Fitting a Minibinder to a Carboxymuconolactone Decarboxylase Family Protein

A phenylalanine, just past a glycine in a short loop, is the landmark of this site on a bacterial protein of the carboxymuconolactone decarboxylase family. The helices around it present leucines, an isoleucine and a tyrosine, with charged residues toward the edges. Against them lies a 66-residue minibinder of three helices.

Target sequence: MEKKITETKRLLHYTDKSIKEIAVVAALTAMGTATPQLKVHINAALNVGLTPEEISEIMILMSLYAGFPASLNGTFALKEVLEQRGSKK

Starting binder: EESERDRLLRLEAKILLRNNPASVKSNYRIAKIILATIPDDDDLVARTLKRAARAIVDAVDDGEDQ

Backbone model:
């Protein structure tokens, strides 16, 4: 157990992937011009372990920094990705 | 009842209001429309938009009540 926890802490690549996806989702939401790419990275964020609620926190933050049009676009992109994942099982 | 995440969001909005009041105040109008028009649903979209709108409205209203 101790060795496994230490190995997990040393796997910065796994942590890097989650941090990268948070940053990319935030950037694409704020830009508002690349919704297909945003959906790709929302899906990637879910695959690396972010929850829909965690991604929604990104969209909430974008309402403060990028404004509601960008935040609305990102929130609906999240909704569409979740719907596609539920229907494509 | 305000969750810790909602409390931190409101504080973030207050910091933005101090540093860039015009930007936050323009969002205030949209935030009030969102609160008035989106029903109280437990779906993720409604919760996301209303949490954001509530934080902005509360930050502006609290700052103007001094």
């Amino acid at each position: 157990m101790e060795k496994k926890i230490t190995e997990t802490k040393r796997l910065l690549h796994y942590t890097d992937k989650s941090i990268k996806e948070i940053a990319v989702v935030a950037a694409l939401t704020a830009m508002g011009t690349a919704t297909p790419q945003l959906k790709v990275h929302i899906n990637a964020a879910l695959n690396v372990g972010l929850t829909p609620e965690e991604i929604s926190e990104i969209m909430i933050l974008m309402s403060l920094y990028a404004g509601f049009p960008a935040s609305l676009n990102g929130t609906f992109a999240l909704k569409e990705v979740l719907e596609q994942r539920g229907s494509k099982k | 009842e305000e969750s810790e995440r909602d409390r931190l969001l409101r504080l973030e909005a207050k910091i933005l209001l101090r540093n860039n009041p015009a930007s936050v105040k323009s969002n205030y109008r949209i935030a009030k429309i969102i609160l008035a028009t989106i029903p109280d649903d437990d779906d993720l979209v409604a919760r996301t938009l209303k949490r954001a709108a509530r934080a902005i409205v509360d930050a502006v209203d609290d700052g103007e009540d001094q």

All structures and binding effects here are computed, and only experiment could confirm them. Each candidate is compared with the baseline, the best design up to that point. Swapped residues always belong to the binder.

Candidate 1. Arg47 to Gln and Ala52 to Leu both alter helix 3, where Arg47 grazes the target's Glu53 and Ala52 rests against its Ile60 and Phe68. Predicted binding worsens sharply, and the baseline stays. No reliable bound arrangement emerges, so the new contacts are unknown. Leucine may be too large for the alanine's space, though the two swaps cannot be separated.

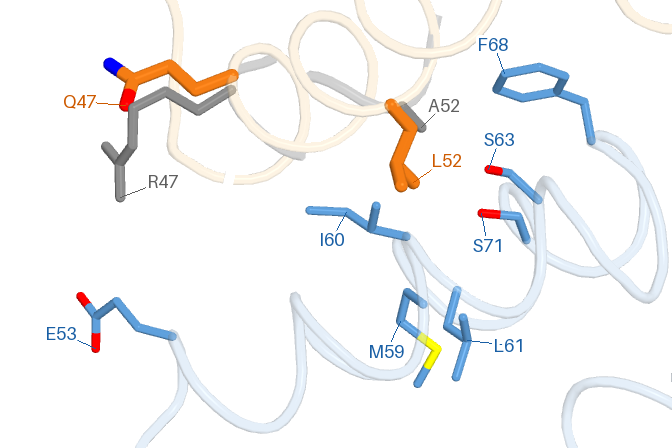
Ala52 to Leu and Arg47 to Gln, laid onto the earlier pose near the target's Glu53, Ile60 and Phe68, with old side chains gray, new ones orange and target residues blue. The close-ups each come from a single predicted structure, whose polar contacts are dashed; the description keeps to bonds found in a majority of the models.

Candidate 2. Asn27 to Gln lengthens a helix 2 side chain that hydrogen-bonds to the backbone of the target's Ser63. The change seems to do little for predicted binding and is not kept. Glutamine meets the target's Gly67 and Phe68 and bonds to the Phe68 backbone instead, while the binder's Leu16 loses the target's Tyr65. These exchanges may simply cancel.

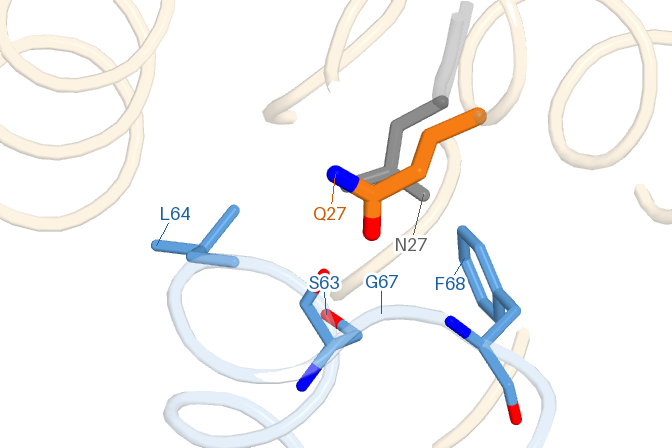
Asn27 to Gln beside the target's Ser63, Gly67 and Phe68.

Candidate 3. Arg51 to Ile accompanies Ala52 to Asn. Arg51 forms a salt bridge with the target's Glu57 and leans on its Ile60, while Ala52 touches Ile60 and Phe68. With these swaps, the modelled association deteriorates, and both are dropped. The binder's placement is too uncertain to show contacts. Isoleucine cannot form the salt bridge, and asparagine brings a larger, polar group to a nonpolar spot, so either could be responsible.

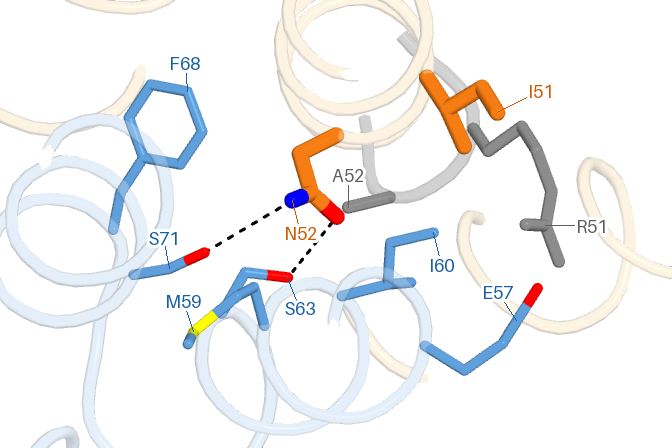
Arg51 to Ile and Ala52 to Asn near the target's Glu57, Ile60 and Phe68.

Candidate 4. Leu49 to Met replaces a contact with the target's Leu72, and Ala52 to Gly removes the methyl group facing its Ile60 and Phe68. The binder shows a predicted gain in affinity and becomes the baseline. Met49 reaches the target's Ser71 as well as Leu72, while Gly52 only brushes the surface. Nearby, the binder's Asp43 gains a salt bridge to the target's Lys79, Thr48 picks up Met59, and Leu44 trades Pro52 and Ser56 for Lys79, which Val45 releases. A flexible methionine and a vacancy at position 52 may together let helix 3 settle differently.

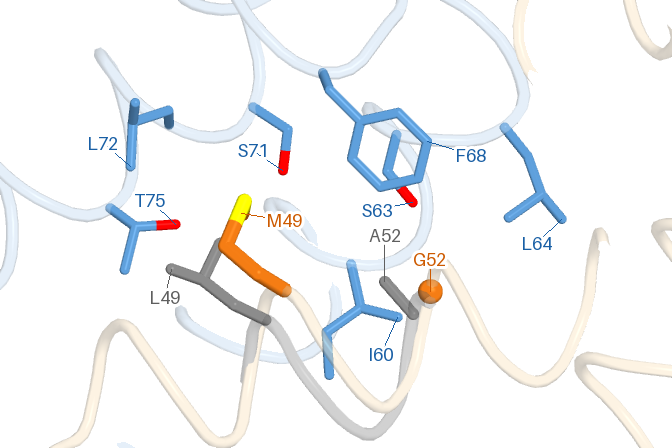
Leu49 to Met and Ala52 to Gly with the target's Ile60, Phe68, Ser71 and Leu72.

Candidate 5. Thr48 to Val alters a helix 3 residue lying against the target's Met59, Ile60 and Thr75. As a result, predicted affinity is gained, and the swap is carried forward. Valine keeps the same partners. It has nearly the shape of threonine, with a methyl in place of the hydroxyl, so the likely benefit is that a polar group no longer has to shed water to enter a mostly oily patch.

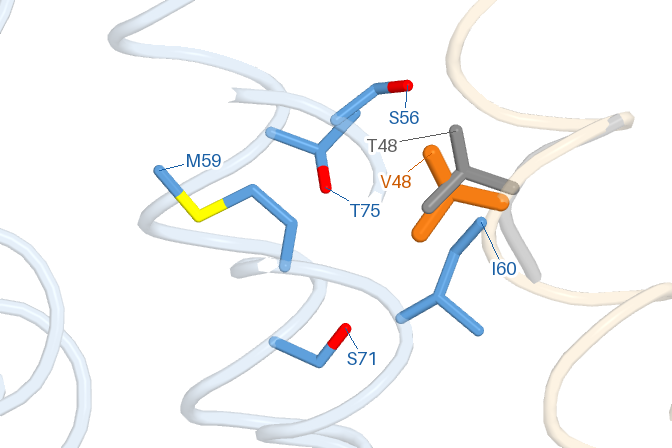
Thr48 to Val among the target's Met59, Ile60 and Thr75.

Candidate 6. Leu16 to Ala shortens a helix 1 side chain that covers the target's Leu64 and Tyr65. Computed binding worsens, and leucine is retained. Alanine still touches Tyr65 but no longer reaches Leu64, which suggests that the cost comes from burying less nonpolar surface.

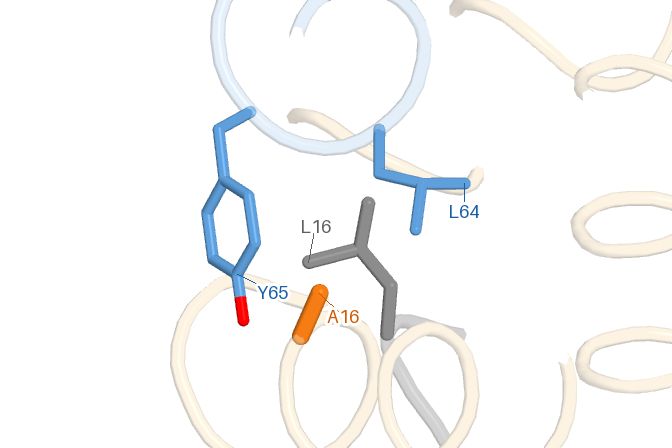
Leu16 to Ala facing the target's Leu64 and Tyr65.

Candidate 7. Asn27 to Ser is paired with Ile56 to Phe. In this baseline Asn27 only skims the target's Ser63, Leu64 and Phe68, while Ile56, on helix 3, sits against Leu64 and Phe68. The change seems to hurt predicted binding and is set aside. Ser27 keeps just a faint contact with Phe68, and Phe56 adds Ser63 to the isoleucine's partners. The ring may fit awkwardly, or serine may be too short; the contacts do not decide.

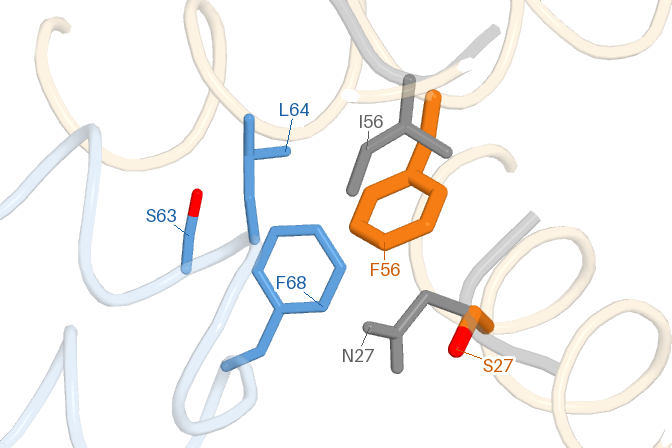
Asn27 to Ser and Ile56 to Phe around the target's Ser63, Leu64 and Phe68.

Candidate 8. Arg51 to Ser, Gly52 to Asp and Ile56 to Glu all fall on helix 3. The old residues respectively pair with the target's Glu57, hover over its Ile60 and Ser63, and meet its Leu64 and Phe68. The modelled association deteriorates severely, and the baseline stands. No dependable pose is found. Removing the salt bridge while directing two carboxylates at a largely hydrophobic surface is a plausible cause.

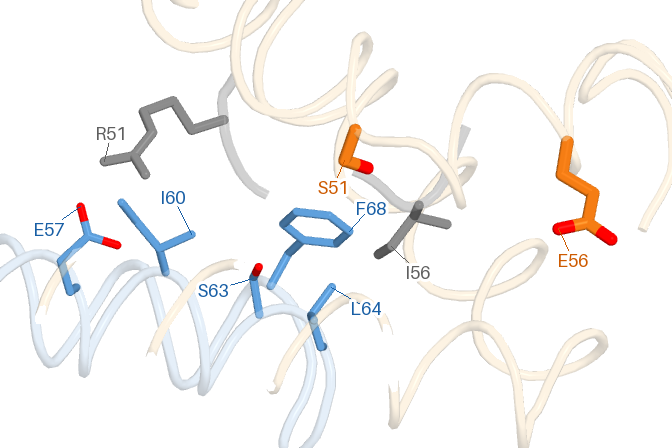
Arg51 to Ser and Ile56 to Glu, laid onto the earlier pose near the target's Glu57, Leu64 and Phe68.

Candidate 9. Leu8 to Ala and Ile15 to His change helix 1 residues with no lasting target contact, and Asn27 to Arg changes one that skims the target's Ser63, Leu64 and Phe68. The binder shows a predicted gain over the baseline, and all three swaps are kept. Arg27 hydrogen-bonds to the backbone of the target's Leu64, although the binder's Ala31 loses Phe68. Ala8 and His15 remain out of contact. Arginine is a long donor well suited to backbone carbonyls, but its share of the gain is not isolated.

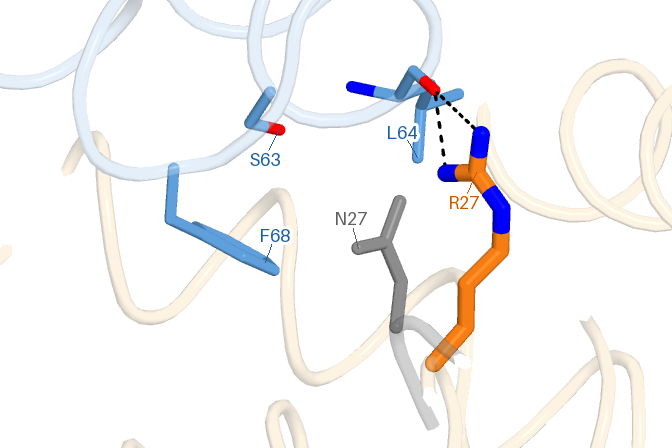
Asn27 to Arg beside the target's Ser63, Leu64 and Phe68.

Candidate 10. Ile30 to Thr alters a helix 2 contact with the target's Phe68, and Lys50 to Arg a helix 3 residue without a regular partner. Affinity is gained in the prediction, making this the baseline. Thr30 still meets Phe68 and Arg50 remains unengaged, while the binder's Ala31 regains Phe68 and Arg27 adds the target's Gly67. The smaller threonine may let helix 2 lie closer, though an indirect effect of Arg50 is also possible.

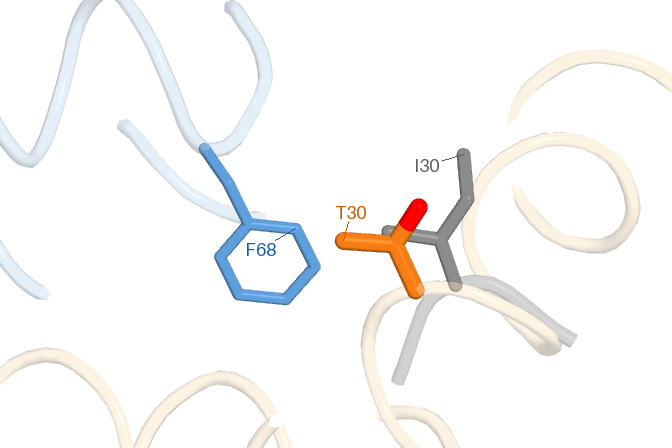
Ile30 to Thr against the target's Phe68.

Candidate 11. Ala31 to Pro changes another helix 2 neighbor of the target's Phe68. Predicted binding worsens greatly, and alanine stays. Proline still touches the ring, but the binder's Arg27 loses the target's Gly67. Lacking an amide hydrogen, proline cannot make the helical hydrogen bond to the preceding turn, so it probably distorts the helix that presents these contacts.

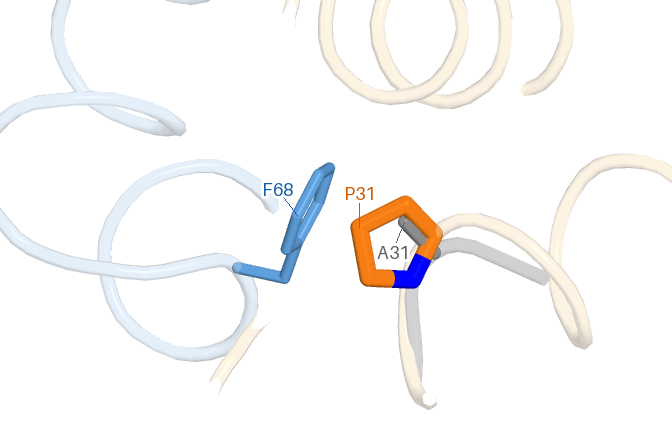
Ala31 to Pro next to the target's Phe68.

Candidate 12. Leu16 to Ile comes with Met49 to Trp. Leu16 covers the target's Leu64 and Tyr65, and Met49 now spans its Phe68 and Leu72. The pair seems to hurt computed binding and is not adopted. Ile16 keeps both partners, whereas Trp49 holds only Leu72. A rigid indole may be unable to follow methionine's path, though isoleucine could also contribute.

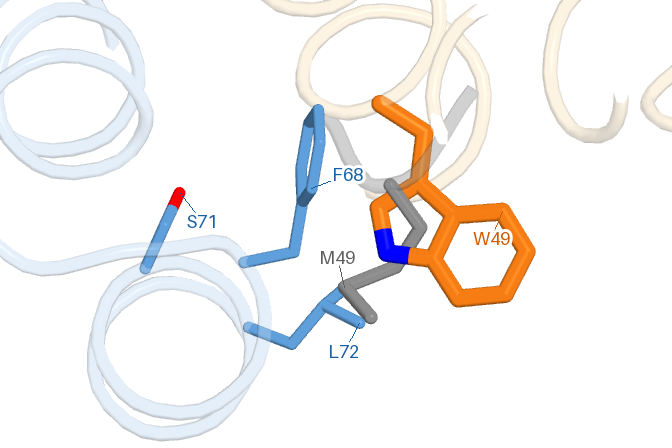
Met49 to Trp by the target's Phe68, Ser71 and Leu72.

Candidate 13. Glu12 to Lys, Ala13 to Ile and Ala53 to Glu are made together. Glu12 lies against the target's Leu64 and Tyr65 and hydrogen-bonds to the tyrosine; Ala13 touches Leu64, and Ala53 touches Phe68. The predicted association deteriorates markedly, and none is kept. Lys12 retains only a nonbonded contact with Tyr65, Ile13 still meets Leu64, and Glu53 adds a hydrogen bond to the target's Ser63. Elsewhere the binder loses Arg5's salt bridge to Glu57, Arg27's backbone bond and Thr30's contact with Phe68. Such scattered losses suggest that the larger side chains displace the binder.

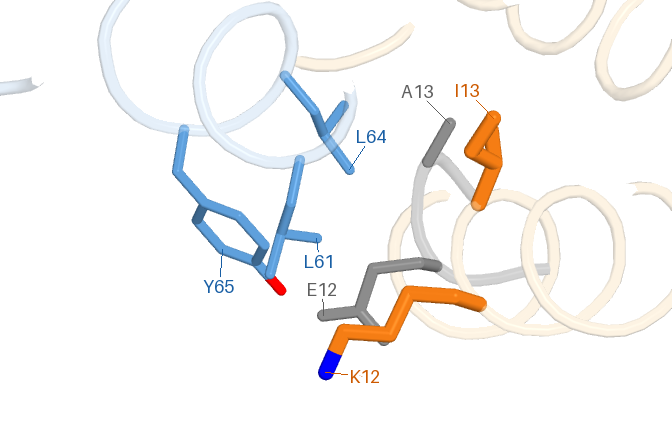
Glu12 to Lys and Ala13 to Ile near the target's Leu61, Leu64 and Tyr65.

Candidate 14. Leu16 to Val and Ile56 to Val trim two residues that share the target's Leu64, the first also touching Tyr65 and the second Phe68. The binder shows rough parity in predicted affinity, so the baseline is unchanged. Val16 keeps both partners, unlike the earlier alanine, while Val56 keeps only Phe68. The binder's Arg5 and Arg27 also lose packing against Glu57 and Gly67, respectively. Valine apparently supplies enough nonpolar bulk at both positions.

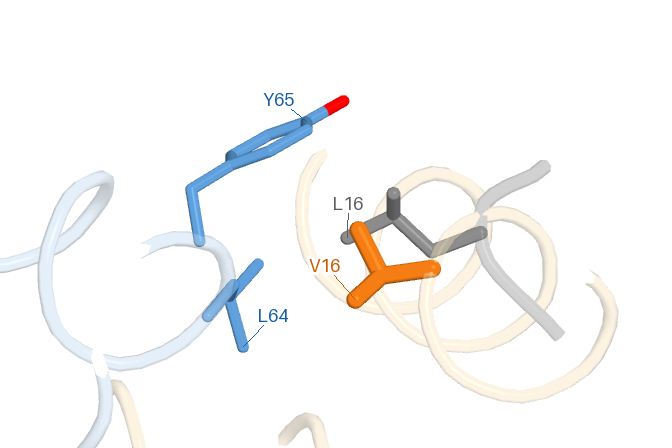
Leu16 to Val facing the target's Leu64 and Tyr65.

Candidate 15. Asp58 to Gly and Gly63 to Leu alter late helix 3 positions that make no sustained contact. Predicted affinity is neither clearly gained nor lost, and the swaps are left behind. Both new residues stay clear of the target, which probably explains the result. The binder's Arg27 adds a bond to the backbone of the target's Ser63 without evident benefit.

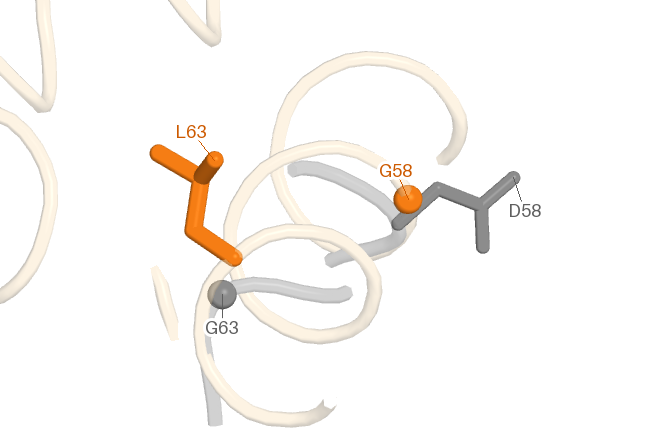
Asp58 to Gly and Gly63 to Leu, with no target residue near enough to draw.

Candidate 16. Leu16 to Tyr, Arg27 to Gly and Leu44 to Gly touch all three helices. Leu16 covers the target's Leu64 and Tyr65, Arg27 engages its Leu64 backbone and Gly67, and Leu44 rests on its Thr75, Leu78 and Lys79. Modelled binding worsens steeply, and the baseline remains. Tyr16 keeps its partners, but Gly27 merely grazes Phe68, Gly44 loses contact, and the binder's Asp43 parts from Lys79. The glycines are the likelier causes, since they strip away contacts and can loosen helices.

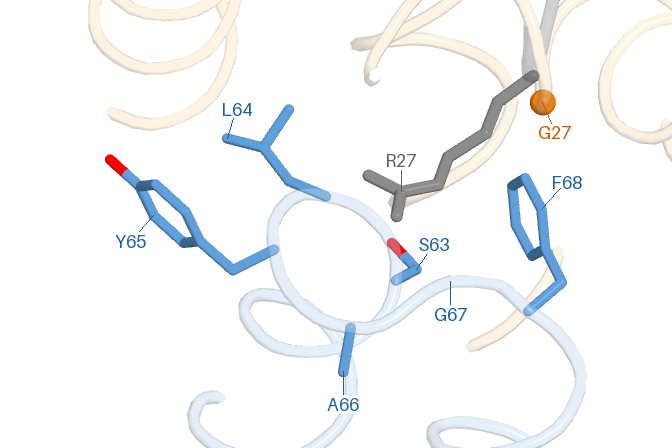
Arg27 to Gly beside the target's Leu64, Gly67 and Phe68.

Candidate 17. Leu16 to Trp enlarges the residue over the target's Leu64 and Tyr65, and Val45 to Ile enlarges one against its Thr75 and Phe76. The change seems to leave predicted binding about level and is not retained. Trp16 keeps both partners, Ile45 adds the target's Lys79, and the binder's Arg27 gains a bond to the Ser63 backbone, but Met49 loses Phe68. Both positions appear to have room for extra bulk, with no net reward.

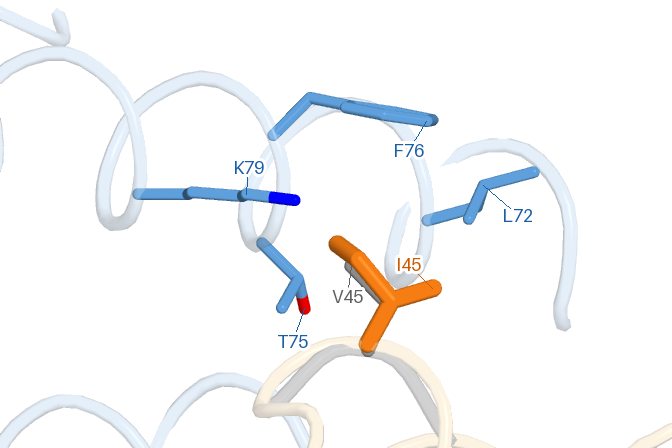
Val45 to Ile near the target's Thr75, Phe76 and Lys79.

Candidate 18. Glu12 to Leu replaces the hydrogen-bond partner of the target's Tyr65, and Gly52 to Pro replaces a residue only lightly touching its Ile60, Ser63, Leu64 and Phe68. The computed association deteriorates, and both swaps are dropped. Leu12 touches Leu64 and Tyr65 without the bond. Pro52 presses on all the glycine's neighbors, while the binder's Arg5, Arg27 and Ala31 lose packing against Glu57, Gly67 and Phe68, respectively. Proline may bend helix 3 or hold it away, and the missing bond may add to the cost.

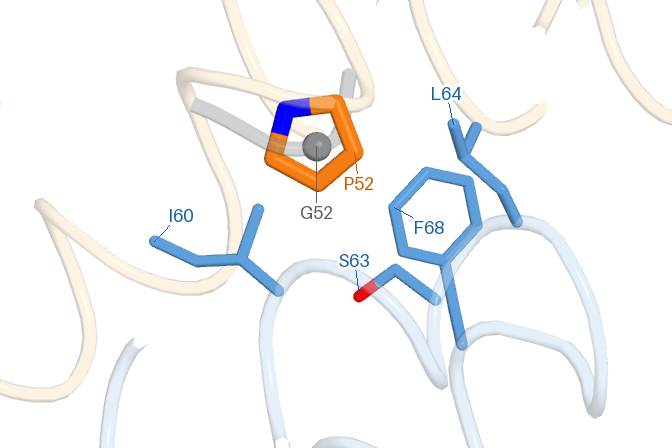
Gly52 to Pro among the target's Ile60, Ser63, Leu64 and Phe68.

Candidate 19. Met49 to Trp is combined with Arg51 to Val. Met49 spans the target's Phe68 and Leu72, while Arg51 pairs with its Glu57 and leans on Ile60. The binder shows a large predicted loss in affinity, and the baseline is kept. Trp49 again holds only Leu72, and Val51 retains Ile60 without the salt bridge. The drop exceeds that of candidate 12, which also carries Trp49, hinting that the charge pair matters.

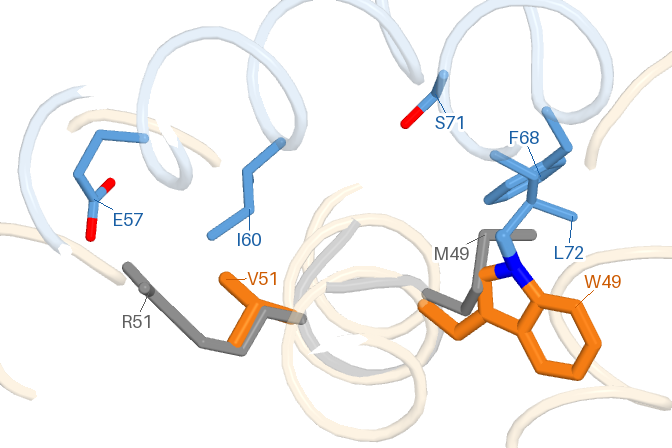
Met49 to Trp and Arg51 to Val with the target's Glu57, Ile60, Phe68 and Leu72.

The best design overall is candidate 10, predicted to bind far better than the start and with a confidently modelled interface. It carries Leu8 to Ala, Ile15 to His, Asn27 to Arg, Ile30 to Thr, Thr48 to Val, Leu49 to Met, Lys50 to Arg and Ala52 to Gly.

Final binder: EESERDRALRLEAKHLLRNNPASVKSRYRTAKIILATIPDDDDLVARVMRRGARAIVDAVDDGEDQ

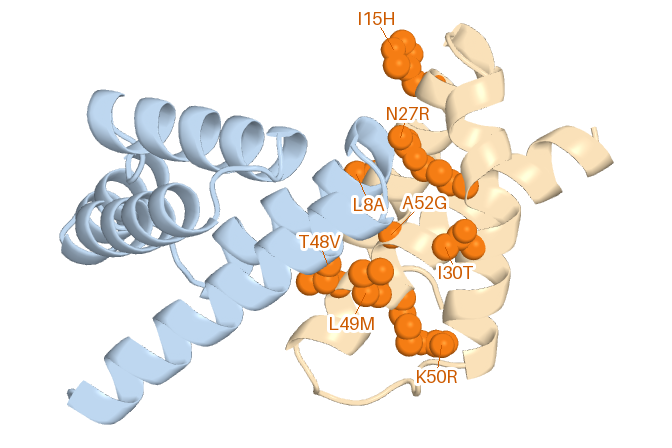
The final complex, with the target pale blue, the binder pale orange and side chains that differ from the start as orange spheres.

The predictions favor a close, mostly nonpolar fit around the target's Phe68, supplied by the binder's Thr30, Ala31, Ile34, Met49, Ala53 and Ile56. They favor valine over threonine at position 48, facing the target's Met59 and Ile60, and a hydrophobic residue larger than alanine at position 16, over its Leu64 and Tyr65. Leu44 and Val45 extend the binder's packing toward the target's Thr75. Position 52 appears to need glycine or alanine, although every swap there comes with others.

Around this core, the favored design places polar partners: Arg5 and Arg51 for the target's Glu57, Asp43 for its Lys79, Glu12 for its Tyr65, and Arg27 for its Leu64 backbone. The predictions weigh against proline in the contacting helices and, on the evidence of combined swaps, against tryptophan at position 49, acidic groups facing the hydrophobic center, glycines in place of Arg27 and Leu44, and giving up Arg51 or Glu12.